Student: The target is a CRM domain-containing protein from bacteria.
Target sequence: MKLSGKEKRKLRAAGNRLKPEVWIGKEGISEGVAETIENSFQTKELVKIKLQENCSLDKNEAAQILAQMITAQVVQIIGNTILLYRPLPEQAEEFLRCCGFLFRTYPKIHQTGG
Starting nanobody, numbered sequentially along the chain: QVQLQESGGGLVQAGGSLRLSCAASGSGFFISAMGWYRQAPGKLRELVAAIIRGRFTEYADSVKGRFTISRDNAKNTVYLQMNSLKAEDTAVYYCNAEVWRGIHPGDYWGQGTQVTVSS

The two are predicted to dock like this:
């Protein structure tokens, strides 16, 4: 499911009141960072991440990597802050089909180039 | 390095049950998704079930209601409970995982475990 412009505006407004929960520094995106973000999404649909000044990752690249890794959608990037959205499992079927990991679309044993 | 080890396969009578396990060993990785595929002789490997971090599951139509995938995060282990087994479930079952080491994703496979369902 793609978020409409109205849906994105609502999520960004909600995100403005959030403080960063996860900080990414010199070590970059570690398994610990990924687990922390995943744990937050167990009870939340919005998670705010801050890239510290000593982080060498480009913010746009980091956002895309995190979105793929966590199966989430990037809602906003402002400065060094990234806002991610992932619906809770009860209502996630269409989201996963559109924007996430789906087993019918998961890479097969062999892929041919296109 | 990450290694996937399947276990729990074997010979079972039709209507019986088996529980497959797949343990990921190693350090410094994040597993975003795990799944089970199977391949019978002369057939293509097909998806059986998959799970994203213990939250989202999907099943092949042929196993819905009979198979259940689950994950024990503390043991970094995924399970496939197979009930009401049929002869057509006979195959080698492979564990698959999407594993991230830092920002680098990889697709990892176990060696496979044989499941044989006798009539």
């Amino acid at each position: 499911m793609k978020l409409s412009g109205k849906e994105k505006r609502k999520l960004r407004a909600a995100g403005n009141r959030l403080k960063p929960e996860v900080w990414i520094g010199k070590e970059g995106i570690s398994e610990g960072v990924a687990e922390t973000i995943e744990n937050s999404f167990q009870t939340k649909e919005l998670v705010k991440i801050k890239l510290q000044e000593n982080c060498s990752l480009d913010k746009n690249e980091a956002a895309q990597i995190l979105a793929q890794m966590i199966t989430a959608q990037v809602v906003q990037i402002i400065g060094n802050t990234i806002l991610l959205y992932r619906p809770l499992p009860e209502q996630a079927e269409e989201f996963l089909r559109c924007c996430g990991f789906l087993f019918r679309t998961y890479p097969k044993i062999h892929q041919t180039g296109g | 390095q990450v290694q996937l080890q399947e276990s729990g396969g074997g010979l079972v009578q039709a209507g019986g049950s088996l529980r497959l396990s797949c343990a990921a060993s190693g350090s410094g990785f994040f597993i975003s998704a795990m799944g089970w595929y199977r391949q019978a002789p002369g057939k293509l490997r097909e998806l059986v079930a998959a799970i994203i971090r213990g939250r989202f599951t999907e099943y092949a139509d042929s196993v819905k209601g009979r198979f259940t995938i689950s994950r024990d995060n503390a043991k970094n282990t995924v399970y496939l409970q197979m009930n009401s087994l049929k002869a057509e479930d006979t195959a080698v079952y492979y564990c698959n995982a999407e594993v991230w080491r830092g920002i680098h994703p990889g697709d990892y496979w176990g060696q496979g475990t044989q499941v044989t369902v006798s009539s």
The structures and the binding outcomes discussed here are all computed predictions; none comes from an assay.
Trial 1 makes two mutations, A50L in CDR2 and D107L in CDR3. How is this variant predicted to bind, compared with the starting design?

Tutor: In the start, Ala50 rests against the target's Phe101, while Asp107 has no steady contact. The variant is predicted to bind more weakly, so the start remains the working design. Leu50 now meets the target's Leu102, Leu107 meets Tyr106, and the whole pose shifts. Both leucines find partners, so the contacts alone don't explain the loss.

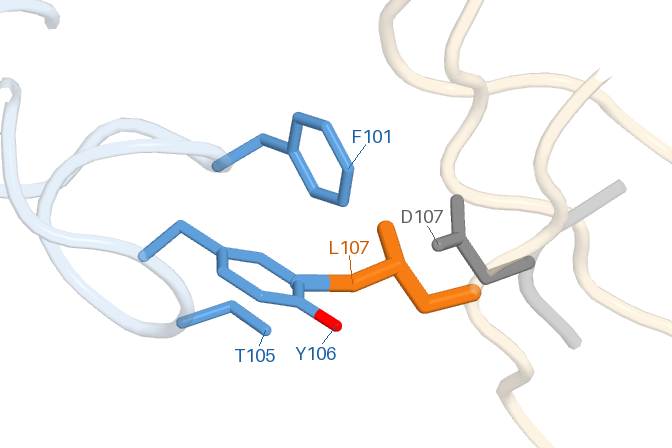
D107L, with the old side chain in gray, the new one in orange and the target's Phe101, Thr105 and Tyr106 in blue. These views use one predicted model apiece and draw its polar contacts as dashes; the discussion ignores those that don't recur across predictions.

Student: Trial 2 goes back to the start and makes A33Y in CDR1 and R55Y in CDR2. Is the pair tolerated without loss of predicted affinity?

Tutor: Ala33 touches the target's Phe101. Arg55 hydrogen-bonds to Gln42 and lies against Gln42 and Pro89. The pair is tolerated, and predicted affinity improves, so both mutations carry forward. Tyr55 now sits among the target's Arg86, Pro87, Pro89, Ala92 and Leu96, and its side chain hydrogen-bonds to the backbone of Pro87. Tyr33 packs against Tyr106. The pose shifts, and Ala50 and Ile52 lose Phe101. A likely reason is that an aromatic ring suits this largely nonpolar patch better than a charged chain, though the trial doesn't separate the two mutations.

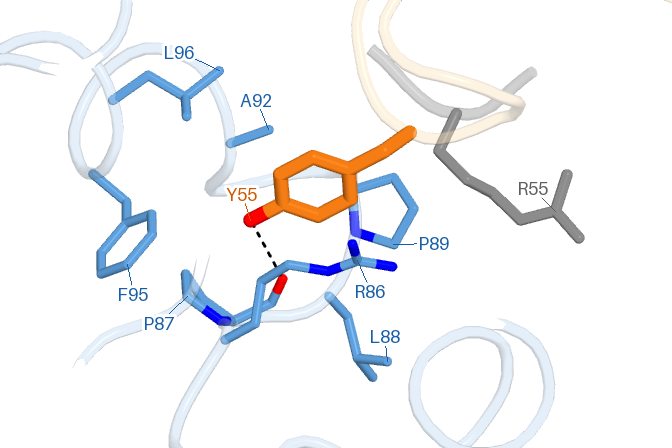
R55Y beside the target's Arg86, Pro87, Leu88, Pro89, Ala92, Phe95 and Leu96.

Student: Trial 3 adds G28S in CDR1 and R53N in CDR2. Does predicted binding survive intact?

Tutor: Gly28 only grazes the target's Glu31. Arg53 forms a salt bridge with Glu35 and packs on Glu38. Binding survives and is predicted to improve, so these two mutations join the working design. Asn53 gives up the salt bridge, but its side chain hydrogen-bonds to Thr71 and to the backbone of Met69, and it packs on Glu38 and Ile70. Next door, Gly54's backbone gains hydrogen bonds to Glu38 and Gln42. Ser28 still only grazes Glu31. My inference is that a small polar side chain suits position 53 because it can hydrogen-bond there.

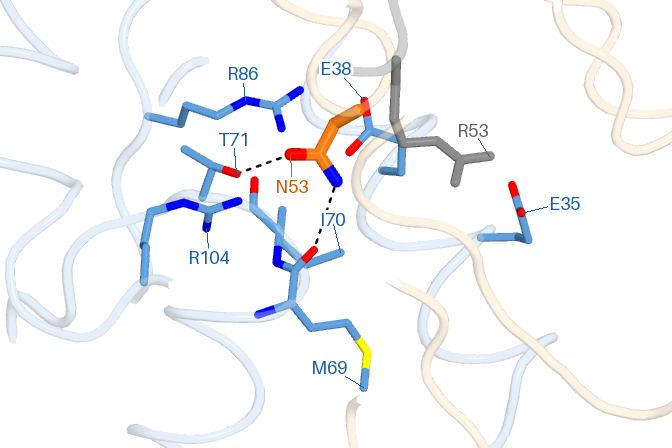
R53N near the target's Glu35, Glu38, Met69, Ile70, Thr71, Arg86 and Arg104.

Student: Trial 4 combines F29Y in CDR1 with I52T and G54L in CDR2. Do these improve predicted binding, or are they a liability?

Tutor: Phe29 offers a backbone hydrogen bond to the target's Glu31, Ile52 packs on Thr71 and Ile109, and Gly54's backbone bonds to Glu38 and Gln42. Together the mutations are a serious liability: predicted binding is far weaker, and the working design stands. Those backbone bonds disappear. Thr52 moves to Leu102, and Leu54 has only a glancing contact with Gln42. Asn53 loses its bond to Met69's backbone, and Tyr55 its bond to Pro87's. The lost hydrogen bonds probably matter, but no single mutation can be blamed.

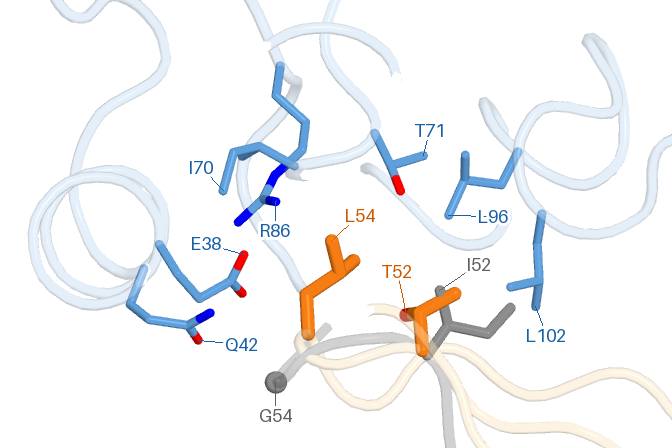
I52T and G54L near the target's Glu38, Gln42, Ile70, Thr71, Arg86, Leu96 and Leu102.

Student: Trial 5 tries F56R in CDR2 and P105L in CDR3. Does this variant retain less predicted affinity than the working design?

Tutor: Phe56 packs on the target's Ala92, Glu93 and Leu96; Pro105 touches nothing steadily. The variant retains about the same predicted affinity, so the working design stays as it was. Arg56 keeps all three contacts and adds a salt bridge with Glu93, while Leu105 just reaches Gln68. Opposite charges explain the new bridge, but it brings no clear predicted gain here.

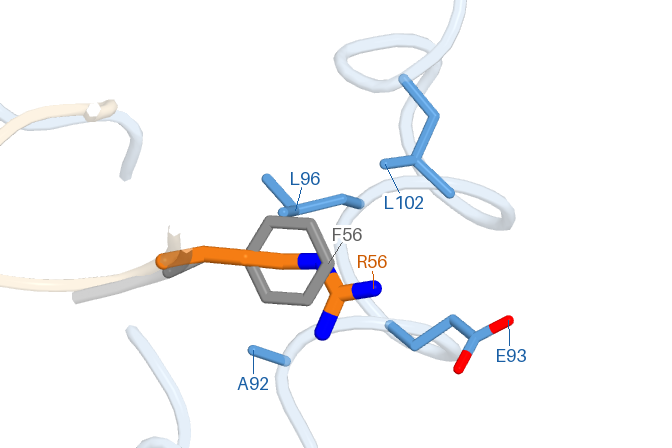
F56R beside the target's Ala92, Glu93, Leu96 and Leu102.

Student: Trial 6 makes F30L in CDR1, plus N96Y and W100T in CDR3. What are they likely to do to binding?

Tutor: Phe30 packs on the target's Glu31, Ala34, Glu35, Met69 and Ile70. Trp100 covers Ile65, Gln68 and Met69, and Asn96 brushes Lys108. The mutations are likely to diminish binding severely, and the working design is kept. The model finds no reliable placement for the variant, so there are no new contacts to read. Two aromatic side chains have given way to smaller ones, which plausibly costs nonpolar contact, but the three changes can't be separated.

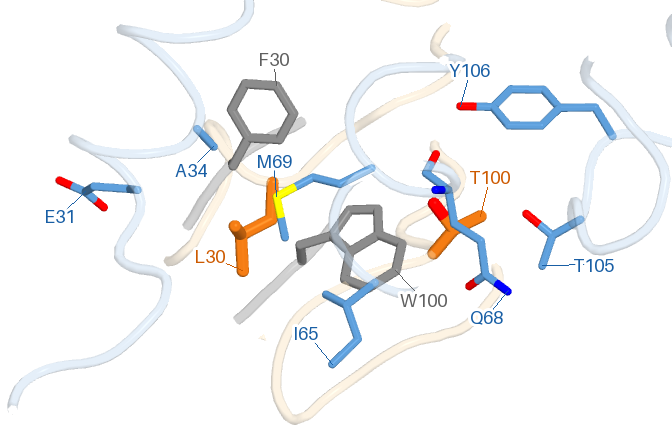
F30L and W100T, laid onto the earlier design's pose, near the target's Glu31, Ala34, Ile65, Gln68, Met69, Thr105 and Tyr106.

Student: Trial 7 pairs S32A and Y33I in CDR1 with G102T in CDR3. How is this variant predicted to bind against the working design?

Tutor: Tyr33 packs on the target's Ile109. Ser32 lightly touches Met69, and Gly102 lightly touches Ile29 and Met69. The variant is predicted to bind far more weakly and is dropped. Its pose can't be trusted, so new contacts are unknown. Losing the ring at position 33 may contribute, but that is a guess with three mutations present.

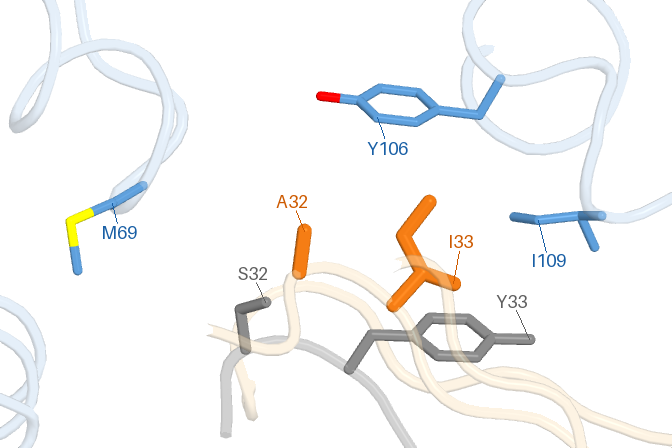
Y33I and S32A near the target's Met69, Tyr106 and Ile109.

Student: Trial 8 makes S32E in CDR1, with N53Y and Y55Q in CDR2. Is this tolerated without loss of predicted affinity?

Tutor: Asn53 has its hydrogen bonds to the target's Thr71 and Met69 backbone, Tyr55 fills the patch from Arg86 to Leu96, and Ser32 only skims Met69. The set isn't tolerated: predicted affinity drops sharply, and the working design stands. No dependable pose emerges. Gln55 lacks the ring that covered the nonpolar patch, a plausible part of the loss, though the shares of the three can't be told apart.

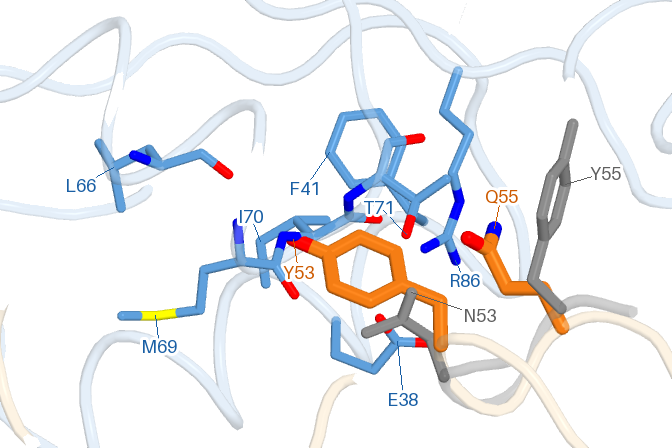
Y55Q and N53Y, laid onto the earlier design's pose, near the target's Glu38, Phe41, Leu66, Met69, Ile70, Thr71 and Arg86.

Student: Trial 9 makes two gentler-looking CDR2 mutations, I52L and N53S. Does predicted binding survive intact?

Tutor: Ile52 packs on the target's Thr71 and Ile109. Asn53 bonds to Thr71 and Met69's backbone and packs on Glu38 and Ile70. Binding doesn't survive: it is predicted to be far weaker, and the working design remains. The model can't place the variant with confidence. Serine is polar but shorter than asparagine, so it may not reach the same partners; Leu52 could equally be at fault.

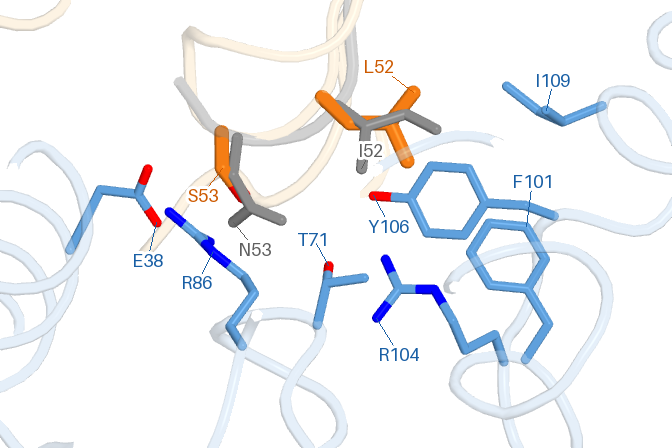
N53S and I52L, laid onto the earlier design's pose, near the target's Glu38, Thr71, Arg86, Phe101, Arg104, Tyr106 and Ile109.

Student: Trial 10 makes S28D and F30L in CDR1 and N96Q in CDR3. Do they improve predicted binding, or are they a liability?

Tutor: Ser28 skims the target's Glu31, Phe30 packs on the stretch from Glu31 to Glu35 and on Met69 and Ile70, and Asn96 skims Lys108. The trio is a heavy liability in the predictions, so nothing carries forward. Again there is no trustworthy pose. Leucine is nonpolar but has no ring, so it probably covers less of that surface than phenylalanine; the other two mutations may also contribute.

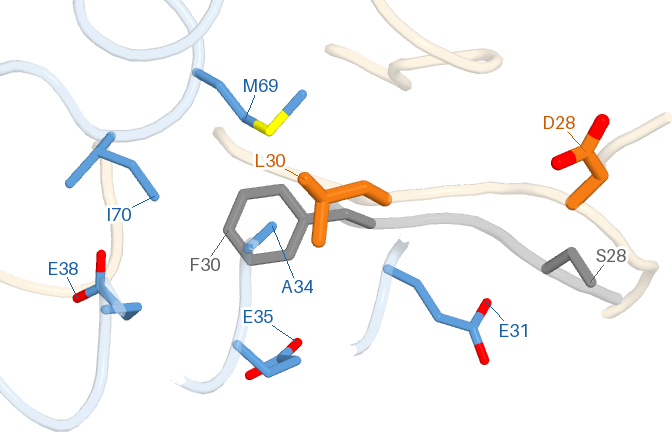
F30L and S28D, laid onto the earlier design's pose, near the target's Glu31, Ala34, Glu35, Glu38, Met69 and Ile70.

Student: Trial 11 makes Y33A in CDR1, with N53G and G54R in CDR2. Does this variant retain less predicted affinity than the working design?

Tutor: Tyr33 packs on the target's Ile109, Asn53 makes its side-chain hydrogen bonds, and Gly54 makes its two backbone ones. The variant does retain less predicted affinity, and it is set aside. Ala33 touches nothing steadily, Gly53 barely reaches Glu38, and Arg54 packs on Glu38 without the backbone bonds. The pose shifts, and Tyr55 trades Pro87, Ala92 and Phe95 for Gln42, Arg86 and Phe41's backbone. Glycine has no side chain to replace asparagine's hydrogen bonds, which likely accounts for some of the loss.

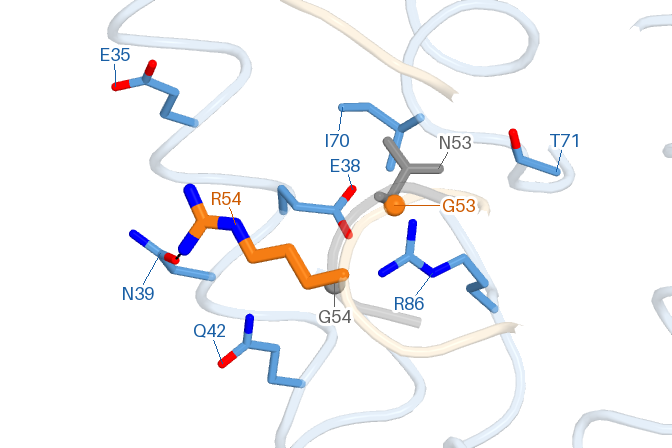
N53G and G54R near the target's Glu35, Glu38, Asn39, Gln42, Ile70, Thr71 and Arg86.

Student: Trial 12 stays in CDR1 with F30W and S32Q. What are they likely to do to binding?

Tutor: Phe30 packs on the target's Glu31, Ala34, Glu35, Met69 and Ile70, while Ser32 hardly meets Met69. The pair is likely to diminish binding, and the working design holds. Trp30 keeps every partner except Glu35. Gln32 even gains hydrogen bonds to Thr71 and to the backbones of Gln68 and Met69. But the pose shifts: Ile52 loses Thr71, Asn53 loses Ile70, and Gly54's backbone loses Glu38. The new bonds apparently don't make up for the CDR2 contacts lost.

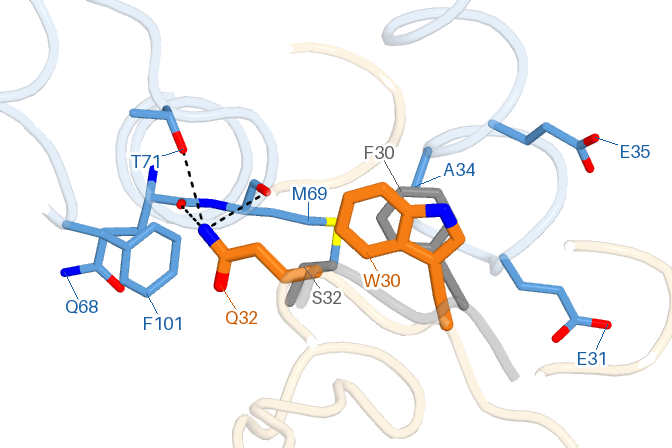
F30W and S32Q near the target's Glu31, Ala34, Glu35, Gln68, Met69, Thr71 and Phe101.

Student: Trial 13 makes Y33A in CDR1 and Y55G in CDR2. How is this variant predicted to bind against the working design?

Tutor: Tyr33 packs on the target's Ile109, and Tyr55 on Arg86, Pro87, Pro89, Ala92, Phe95 and Leu96. The variant is predicted to bind more weakly, so both tyrosines stay. Neither replacement has a steady contact. The pose shifts, Asn53 loses Ile70 and Thr71, and Gly102's backbone picks up a bond to Glu31. Removing two rings leaves nonpolar target surface uncovered, a likely cause.

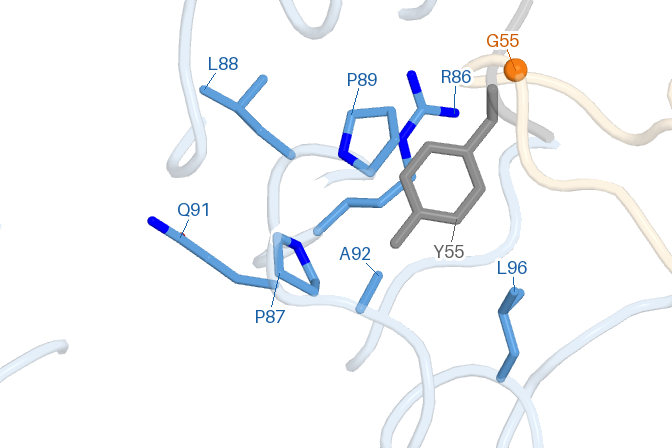
Y55G near the target's Arg86, Pro87, Leu88, Pro89, Gln91, Ala92 and Leu96.

Student: Trial 14 makes S28D and F29L in CDR1. Is the pair tolerated without loss of predicted affinity?

Tutor: Ser28 just touches the target's Glu31, and Phe29's backbone hydrogen-bonds to the same residue. The pair isn't tolerated; predicted affinity falls by a large margin, and the working design is unchanged. With no reliable pose, the contacts can't say why.

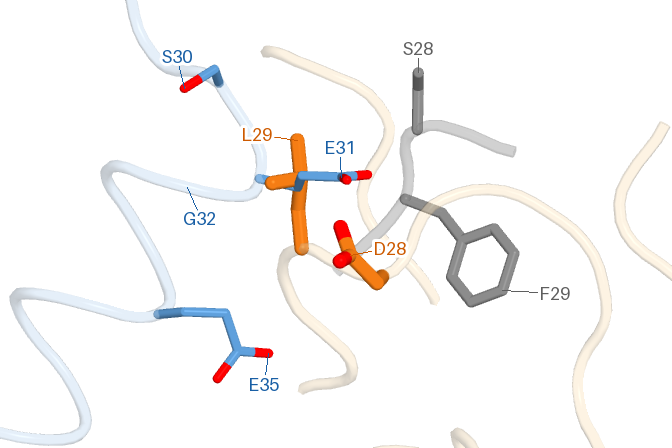
F29L and S28D, laid onto the earlier design's pose, near the target's Ser30, Glu31, Gly32 and Glu35.

Student: Trial 15 makes E98R and D107E in CDR3. Does predicted binding survive intact?

Tutor: Glu98 faintly contacts the target's Arg104 and Tyr106, and Asp107 faintly contacts Lys108. Binding survives, predicted to be about the same, so the working design isn't replaced. Arg98 turns to a slight contact with Gln68, Glu107 has none that is steady, and Phe56 gains Leu102 as the pose shifts. Contacts this marginal probably have little to lose.

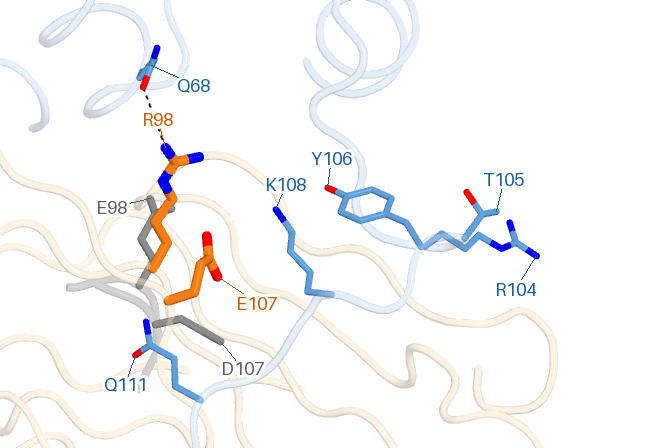
E98R and D107E near the target's Gln68, Arg104, Thr105, Tyr106, Lys108 and Gln111.

Student: Trial 16 makes S32A in CDR1, with A50P and E58L in CDR2. Do they improve predicted binding, or are they a liability?

Tutor: All three old residues contribute little: Ser32 grazes the target's Met69, Glu58 grazes Ile109, and Ala50 has no steady contact. The set is a liability in the predictions and isn't kept. Pro50 gains Phe101 and Leu58 gains Glu93, yet Gly54's backbone loses its bonds to Glu38 and Gln42, and Tyr55 loses Phe95. Those losses probably outweigh the gains, whichever mutation causes them.

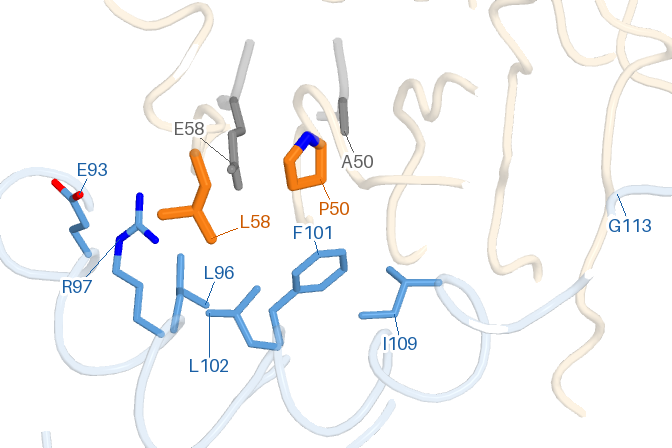
E58L and A50P near the target's Glu93, Leu96, Arg97, Phe101, Leu102, Ile109 and Gly113.

Student: Trial 17 makes Y33R in CDR1, with I52T and F56R in CDR2. Does this variant retain less predicted affinity than the working design?

Tutor: Tyr33 packs on the target's Ile109, Ile52 on Thr71 and Ile109, and Phe56 on Ala92, Glu93 and Leu96. The variant retains far less predicted affinity, and the working design stands. No credible pose comes out. F56R came through trial 5 without clear loss, so suspicion falls on Y33R and I52T, which put more polar side chains where nonpolar contact was made.

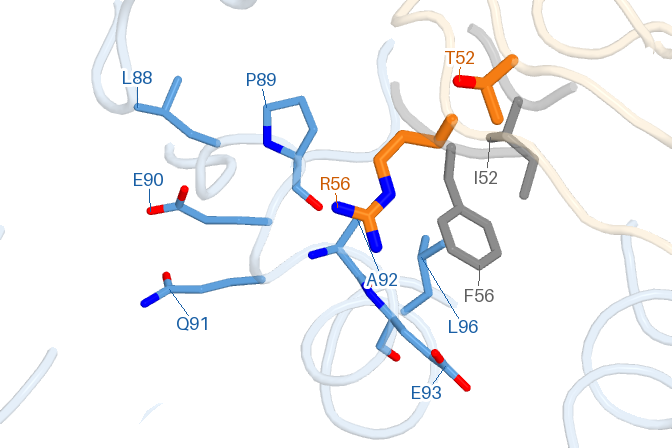
F56R and I52T, laid onto the earlier design's pose, near the target's Leu88, Pro89, Glu90, Gln91, Ala92, Glu93 and Leu96.

Student: Trial 18 repeats F56R and P105L from trial 5 and adds G54N in CDR2. What are they likely to do to binding?

Tutor: Gly54's backbone bonds to the target's Glu38 and Gln42, Phe56 packs on Ala92, Glu93 and Leu96, and Pro105 is idle. Together they are likely to enhance binding, so all three enter the working design. Asn54 keeps both backbone bonds and also packs on Glu38. Arg56 again pairs with Glu93, and Leu105 slightly touches Gln68. Asn53 gains a hydrogen bond to Glu38, and Glu98 a salt bridge with Lys108. Since trial 5 was about neutral without G54N, the comparison points to Asn54 as what tips the prediction, at least alongside the other two.

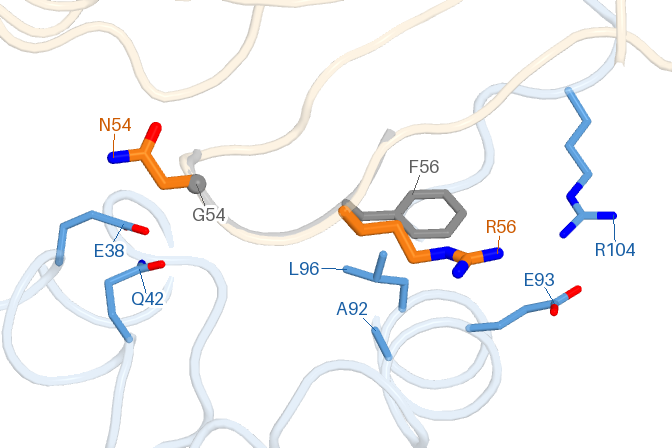
F56R and G54N near the target's Glu38, Gln42, Ala92, Glu93, Leu96 and Arg104.

Student: Trial 19 makes S28K in CDR1 and G102F in CDR3. How is this variant predicted to bind against the working design?

Tutor: Ser28 barely meets the target's Glu31, and Gly102 lightly touches Ile29 and Met69. The variant is predicted to bind far more weakly, so it is rejected. The model gives no firm pose. Phenylalanine is much bulkier than glycine and may not fit at position 102, but Lys28 could share the blame.

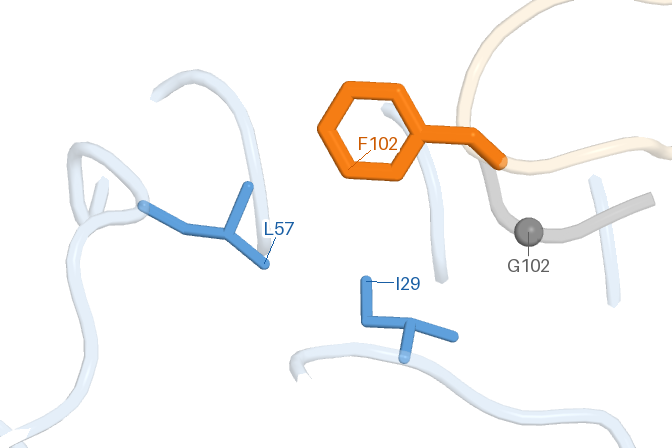
G102F, laid onto the earlier design's pose, near the target's Ile29 and Leu57.

Student: So which design is the overall best, and what does it carry?

Tutor: It is the working design from trial 18, predicted to bind far better than the start. It carries G28S, A33Y, R53N, G54N, R55Y, F56R and P105L.
Final design: QVQLQESGGGLVQAGGSLRLSCAASGSSFFISYMGWYRQAPGKLRELVAAIINNYRTEYADSVKGRFTISRDNAKNTVYLQMNSLKAEDTAVYYCNAEVWRGIHLGDYWGQGTQVTVSS

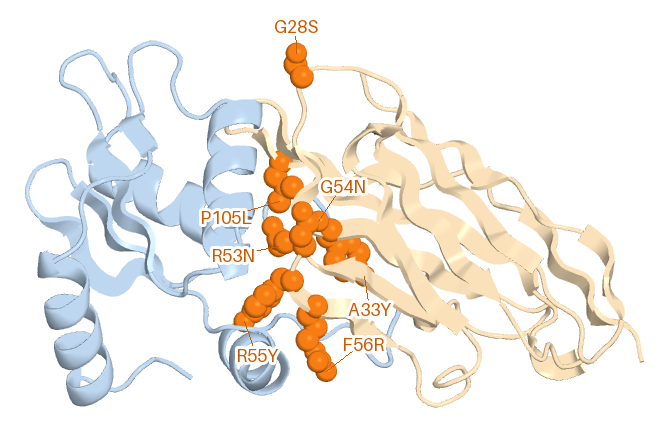
The whole final complex, with the target in pale blue, the binder in pale orange and the side chains that differ from the start as orange spheres.

Student: What, then, does this target want from a binder?

Tutor: The predictions favor aromatic side chains at two main places. Phe30 covers the target's Glu31, Ala34, Glu35, Met69 and Ile70; variants with leucine or tryptophan there all lose. Tyr55 covers the patch from Arg86 to Leu96, and variants with glutamine or glycine lose. Tyr33 also looks worth keeping, since variants with alanine, isoleucine or arginine fall behind. Trp100, on Ile65, Gln68 and Met69, was changed only once, in a losing trio.

Between those rings, the predictions favor small polar side chains that can hydrogen-bond. Asn53 reaches Glu38, Thr71 and Met69's backbone, and variants with tyrosine, serine or glycine lose. Asn54 packs on Glu38 while its backbone bonds to Glu38 and Gln42; variants with leucine or arginine there lose those bonds. Ile52 should probably stay as it is, since its threonine and leucine variants all fail badly. At 56, arginine can pair with Glu93, but its benefit on its own is unproven.

What to avoid is less certain, because nearly every loss came from combined mutations. The predictions advise against shrinking the aromatic residues, and against disturbing positions 28, 29, 32 and 102 without good reason: their own side chains seem to do little, yet every change tried there from the trial 3 design onward sits in a losing variant.